# Nanobody swaps against an ArpU-family phage regulator

The target is an ArpU-family phage transcriptional regulator from Sharpea.

Target sequence: MNEKQEIIRIIKQYHQAINYLHYESLCYIPATTHLIKDGPRSQGCYMSHQLEKKMRAERCIQVIEEAKNHIGEEFYFIIEQDFIKHSDKYWYLEYYSKATYYRKKKAAMQAFLAYMSLFLEFYDE

Starting nanobody, numbered sequentially: EVQLLESGGGEVQPGGSLRLSCAASGFISSLDMLSWYRQAPGKQREWVSTILRSGRIFYAESVKGRFTISRDNAKNTLYLQMSSLRAEDTAVYYCAAIRIIDGSWIGRNYWGQGTLVTVKP

Computed backbone of the complex, before any changes:
Amino acid sequence: MNEKQEIIRIIKQYHQAINYLHYESLCYIPATTHLIKDGPRSQGCYMSHQLEKKMRAERCIQVIEEAKNHIGEEFYFIIEQDFIKHSDKYWYLEYYSKATYYRKKKAAMQAFLAYMSLFLEFYDE
Amino acid sequence: EVQLLESGGGEVQPGGSLRLSCAASGFISSLDMLSWYRQAPGKQREWVSTILRSGRIFYAESVKGRFTISRDNAKNTLYLQMSSLRAEDTAVYYCAAIRIIDGSWIGRNYWGQGTLVTVKP
Repeated sequence: MNEKQEIIRIIKQYHQAINYLHYESLCYIPATTHLIKDGPRSQGCYMSHQLEKKMRAERCIQVIEEAKNHIGEEFYFIIEQDFIKHSDKYWYLEYYSKATYYRKKKAAMQAFLAYMSLFLEFYDE
Repeated sequence: EVQLLESGGGEVQPGGSLRLSCAASGFISSLDMLSWYRQAPGKQREWVSTILRSGRIFYAESVKGRFTISRDNAKNTLYLQMSSLRAEDTAVYYCAAIRIIDGSWIGRNYWGQGTLVTVKP
């Protein structure tokens, strides 16, 4: 898997985490509706599973947003524009020459992947 | 609390070599990520190299083949061996570390104060 494809995979998880937490904040899960059929074991399993999913989503977001402090604001800005926001293909022309942009993008991608490699063992098992 | 202190900076001619050291006040083996960064005058801080606790190593494209990161747990020290130095390598070099907080994927960050490397034209 090349560097670009790896970053796309990581950011997909980031967007999924954001969407999960947004959905949870807008929706309520009625405990009595889900618990009526079965005893405490089913309730404990359901609640434990929901807490685990929320914690994983929160961790994913925190790890990725903390990258800014490790790779620097400029490198993170490039990652954000190219992978997170899906900015216009030529967004960088407001800030860089073409040659400078591609050199900095390569550096930013390598820095981001180095940082994320510490955490990928925990996300993918 | 971990404190990091860089040393080994100085002046060198192009093509020369220099080894930077980063001494840790705690056990360096307890740190999950160790990195070198640099900042040239008037520029933003730039990532250089990283070594993970697992031993996995990463380099910025601009330094691949010229710089070697390593650590010595017995001496409690992170190293950056620099060779084939160029004028554009002139910068203050910083040691940085992350320690993973138990039960979380968020790291606590530690930074050194830097050591100056000057490559004369």

All structures and binding changes here are computational predictions, not experimental observations.

## Step 1: M33I

In the M33I variant, predicted recognition of the target is poorer. Binder M33, in CDR1, rests against target Y115 and L118, whereas the variant cannot be placed reliably. Isoleucine is also hydrophobic, but it branches near the backbone and may fit less well than flexible methionine. The parent sequence, meaning the best design so far, keeps M33.

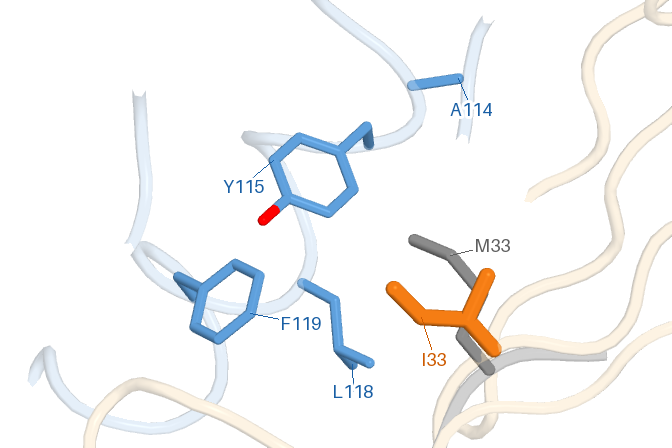
M33I near target A114, Y115, L118 and F119, with the old side chain gray, the new one orange and target residues blue. Each close-up shows one of several predicted models, with close polar atoms joined by dashes; the text follows the consensus of the predictions, so the two can differ.

## Step 2: I98A

With I98A, modelled binding to the target drops. In CDR3, I98 lies against target H70 and Y115; with alanine, the binder's placement is uncertain. The small methyl group probably leaves space unfilled beside these rings. I98 stays.

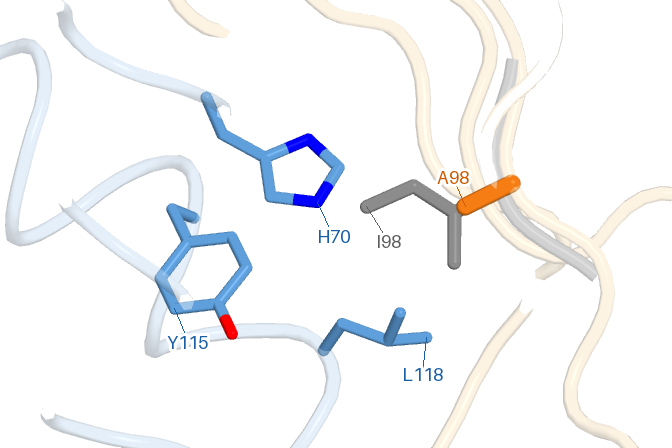
I98A overlaid on the parent's pose, with target H70, Y115 and L118.

## Step 3: L52H

The bottom line on L52H is poorer predicted binding. L52, in CDR2, contacts target S117 and L118, and the variant has no dependable bound structure. A flat, polar ring may be a poor substitute for leucine's shape against this helix. The swap is dropped.

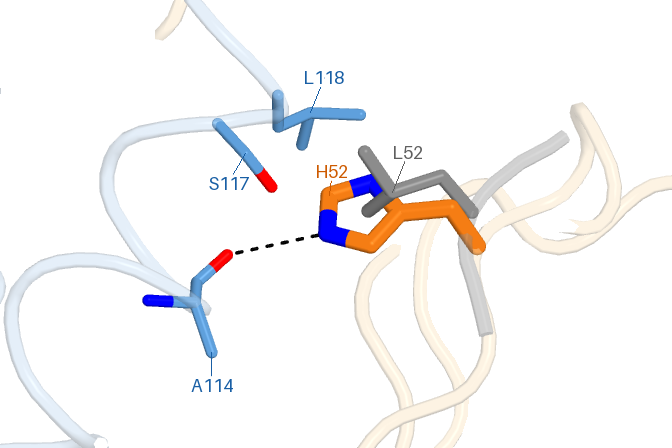
L52H beside target A114, S117 and L118.

## Step 4: S104V

The model says S104V strengthens the interface with the target. Neither serine nor valine at this CDR3 position keeps steady contact with the target, so the contacts do not explain the gain. Valine might influence the loop's shape, but that is a guess. S104V joins the parent sequence.

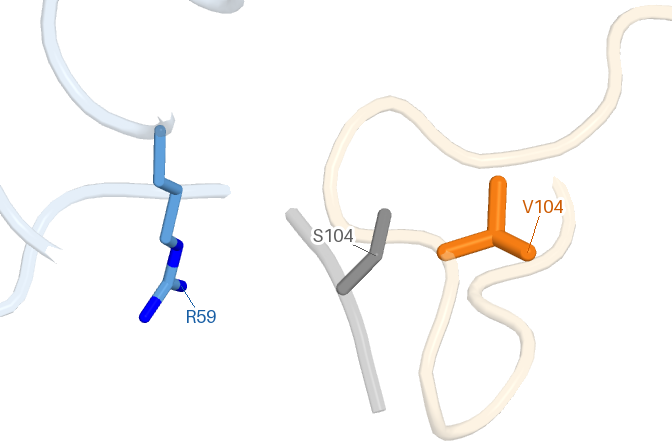
S104V shown with target R59.

## Step 5: I106E

After I106E, the binder is expected to bind much more loosely. I106, in CDR3, sits against target Q62 and E66, while the variant's contacts cannot be assigned. Glutamate removes hydrophobic surface and would bring a negative charge close to E66, so repulsion is a plausible cause. The parent sequence retains I106.

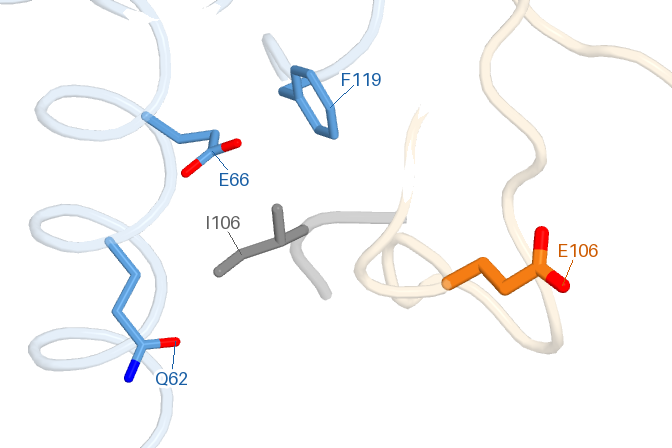
I106E overlaid on the parent's pose, with target Q62, E66 and F119.

## Step 6: F58Y

In the F58Y variant, computed recognition of the target is far poorer. The CDR2 ring of F58 covers target A114 and S117, but tyrosine yields no trustworthy arrangement. The only addition is a hydroxyl, which may lack room or a hydrogen-bond partner. F58 stays.

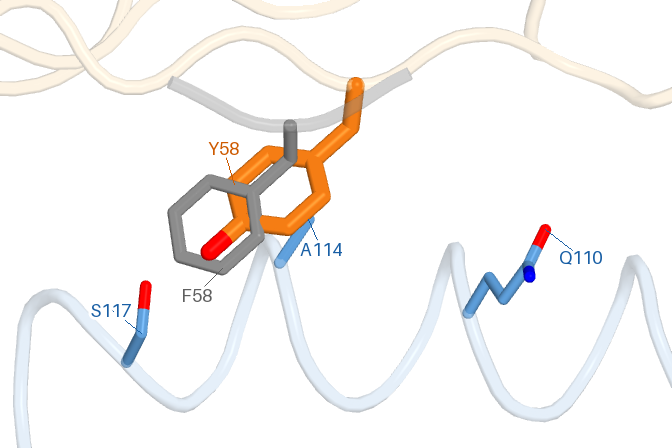
F58Y near target Q110, A114 and S117.

## Step 7: I100L

With I100L, binding drops sharply, according to the model. I100, in CDR3, meets the hydrophobic target residues L118 and F119; the leucine variant cannot be positioned with confidence. The two side chains are the same size, which suggests that the location of the branch matters. The swap is not kept.

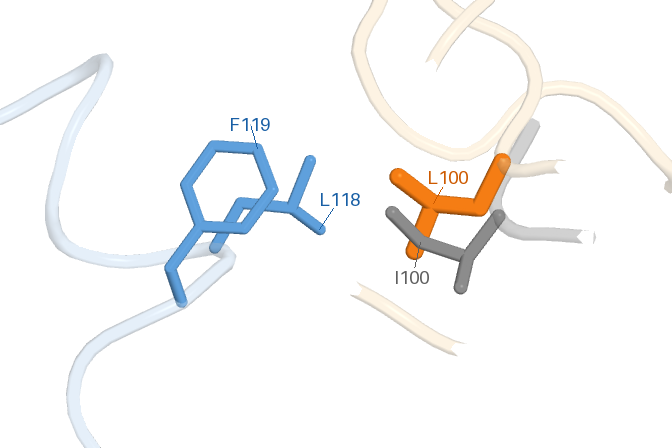
I100L beside target L118 and F119.

## Step 8: I100S

For I100S, the bottom line is much poorer predicted binding. The parent's contacts from I100 to target L118 and F119 again give way to an uncertain complex. Serine is small and polar, and taken with the leucine result, this points to a need for both isoleucine's hydrophobic bulk and its shape. I100 remains.

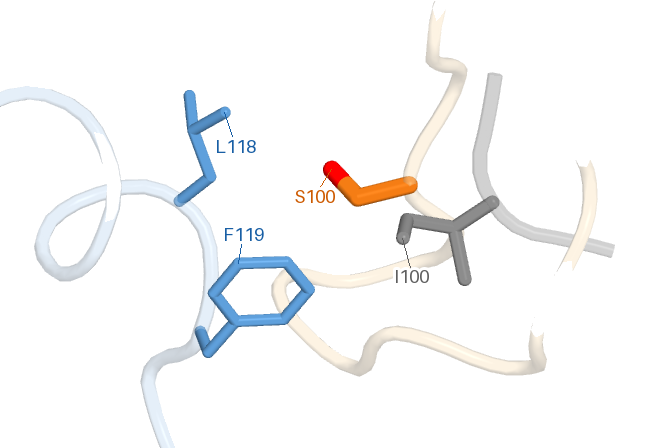
I100S beside target L118 and F119.

## Step 9: I98P

The model says I98P greatly weakens the interface. In the current parent sequence, I98 touches target H70, Y115 and L118, and no reliable complex emerges with proline. Like alanine, proline probably fills this space poorly, and its constrained backbone may also distort the base of CDR3. The parent sequence is unchanged.

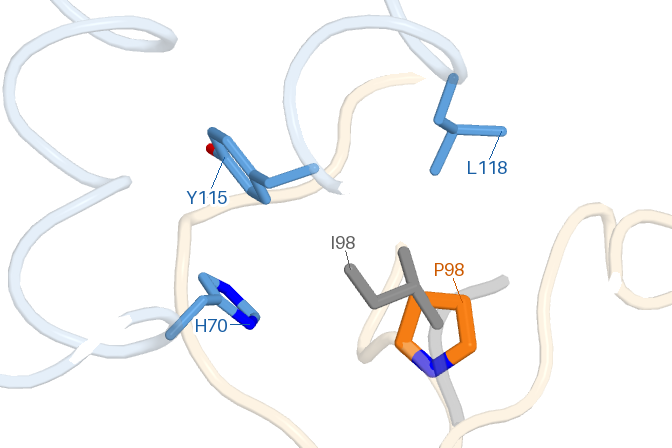
I98P overlaid on the parent's pose, with target H70, Y115 and L118.

## Step 10: W105Q

After W105Q, the binder is predicted to bind more loosely. W105, in CDR3, leans on target R59. Glutamine keeps that contact and also reaches target F122, so a new contact need not mean an improvement. Tryptophan's broad aromatic face may simply suit arginine better than a small amide does. W105 is retained.

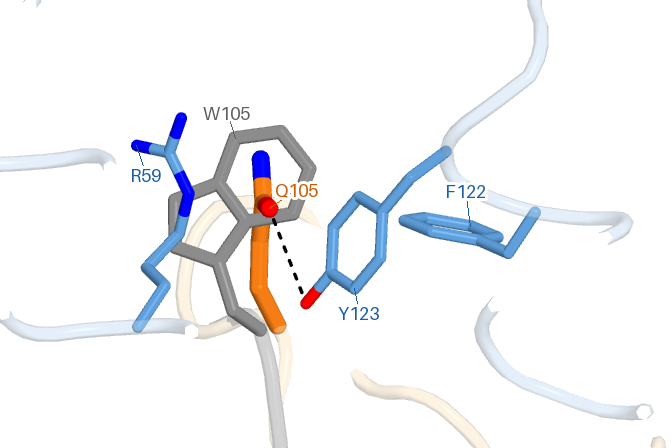
W105Q with target R59, F122 and Y123.

## Step 11: T50S

In the T50S variant, modelled recognition of the target is poorer. T50, in CDR2, only grazes target A114, and serine makes no lasting contact. The lost methyl group may fill a small gap or support neighbouring binder side chains. T50 stays.

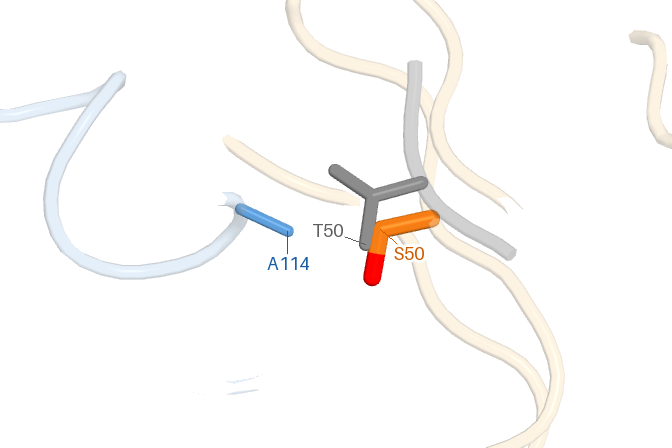
T50S near target A114.

## Step 12: L52M

With L52M, predicted binding falls steeply. Binder L52 fits against target S117 and L118, whereas methionine leaves the binding mode unresolved. Since this swap preserves hydrophobicity, it suggests, along with L52H, that leucine's particular shape matters. The parent sequence keeps L52.

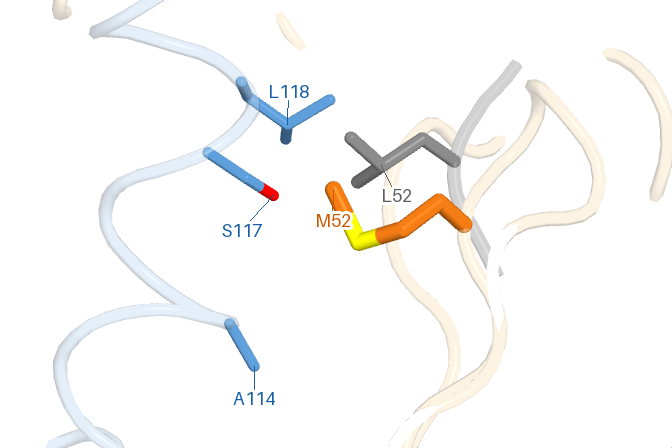
L52M beside target A114, S117 and L118.

## Step 13: D32V

D32V comes down to far poorer computed binding. D32, in CDR1, makes only glancing contact with target L118, and the variant cannot be placed reliably. So light a contact does not explain the loss; aspartate may instead help maintain the loop's conformation. The swap is dropped.

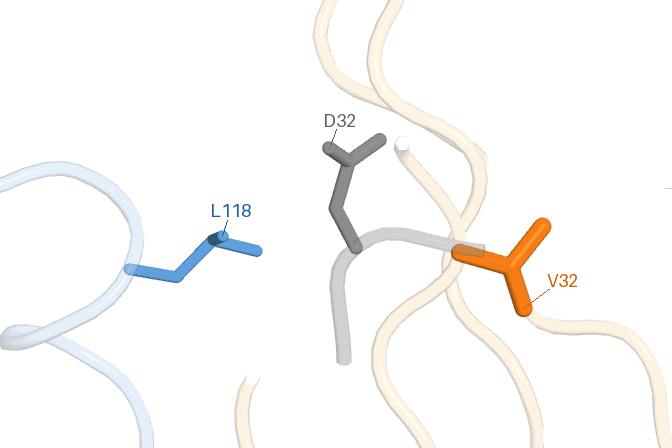
D32V overlaid on the parent's pose, with target L118.

## Step 14: N109H

The model says N109H greatly strengthens the interface. N109, in CDR3, hydrogen-bonds to target H70. Histidine keeps a hydrogen bond and also settles against H70, plausibly because its ring offers both polar atoms and a flat surface.

Contacts appear elsewhere too: binder E46 meets target F75, binder W105 forms a backbone hydrogen bond to target Y123, and binder I106 reaches target V63. The gain may therefore reflect better seating of the whole nanobody. N109H joins S104V in the parent sequence.

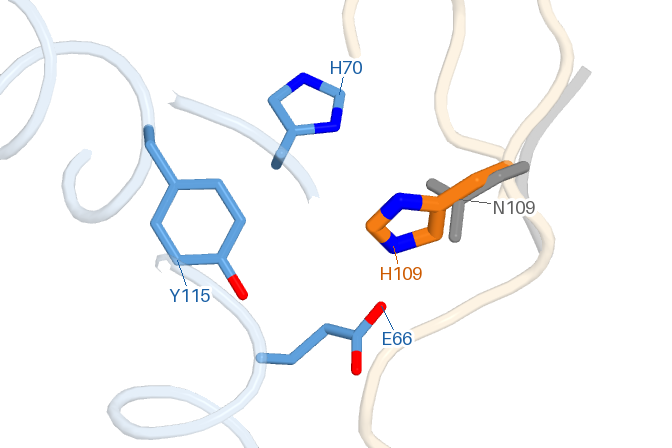
N109H with target E66, H70 and Y115.

## Step 15: L52V

After L52V, the binder is expected to bind far more loosely. Binder L52 still contacts target S117 and L118 in the parent, but valine gives no dependable placement. It is shorter and may not reach them. As with histidine and methionine, the likely problem is a departure from leucine's shape. L52 stays.

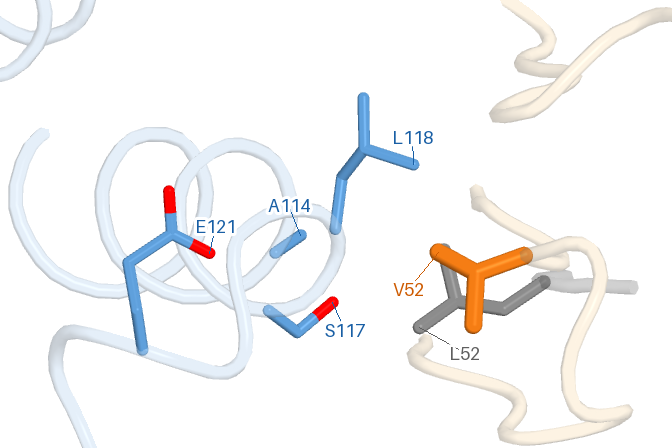
L52V near target A114, S117, L118 and E121.

## S104V and N109H together

The best design carries S104V and N109H and is predicted to bind far better than the starting nanobody, with a confidently modelled interface.

Final sequence: EVQLLESGGGEVQPGGSLRLSCAASGFISSLDMLSWYRQAPGKQREWVSTILRSGRIFYAESVKGRFTISRDNAKNTLYLQMSSLRAEDTAVYYCAAIRIIDGVWIGRHYWGQGTLVTVKP

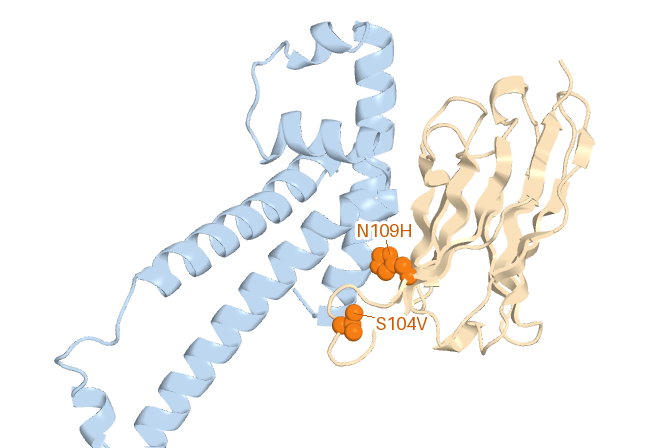
The whole final complex, with the target pale blue, the binder pale orange and the S104V and N109H side chains as orange spheres.

## What this target wants from a binder

The predictions favor closely fitted hydrophobic side chains against the helical target surface formed by A114, Y115, S117, L118 and F119. The binder supplies flexible M33, branched L52, I98 and I100, and aromatic F58, with framework W47 alongside.

At target H70, they favor rings that combine hydrogen bonding with close contact, as binder H109 and Y37 do. Along target M55 to E66, they favor a large aromatic at binder position 105 and a nonpolar side chain at 106. Valine is preferred to serine at binder position 104, for reasons the contacts do not reveal.

The final model also has polar links from binder S54 and R56 to target E121, and from binder E61 to target Q110, although no swap tests them.

The predictions argue against shrinking the hydrophobic anchors, placing a negative charge beside target E66, or treating lightly contacting binder residues such as D32 and T50 as free to change. Even conservative swaps such as F58Y, I100L and L52M carry large predicted losses, so side-chain shape appears to matter here as well as chemical class.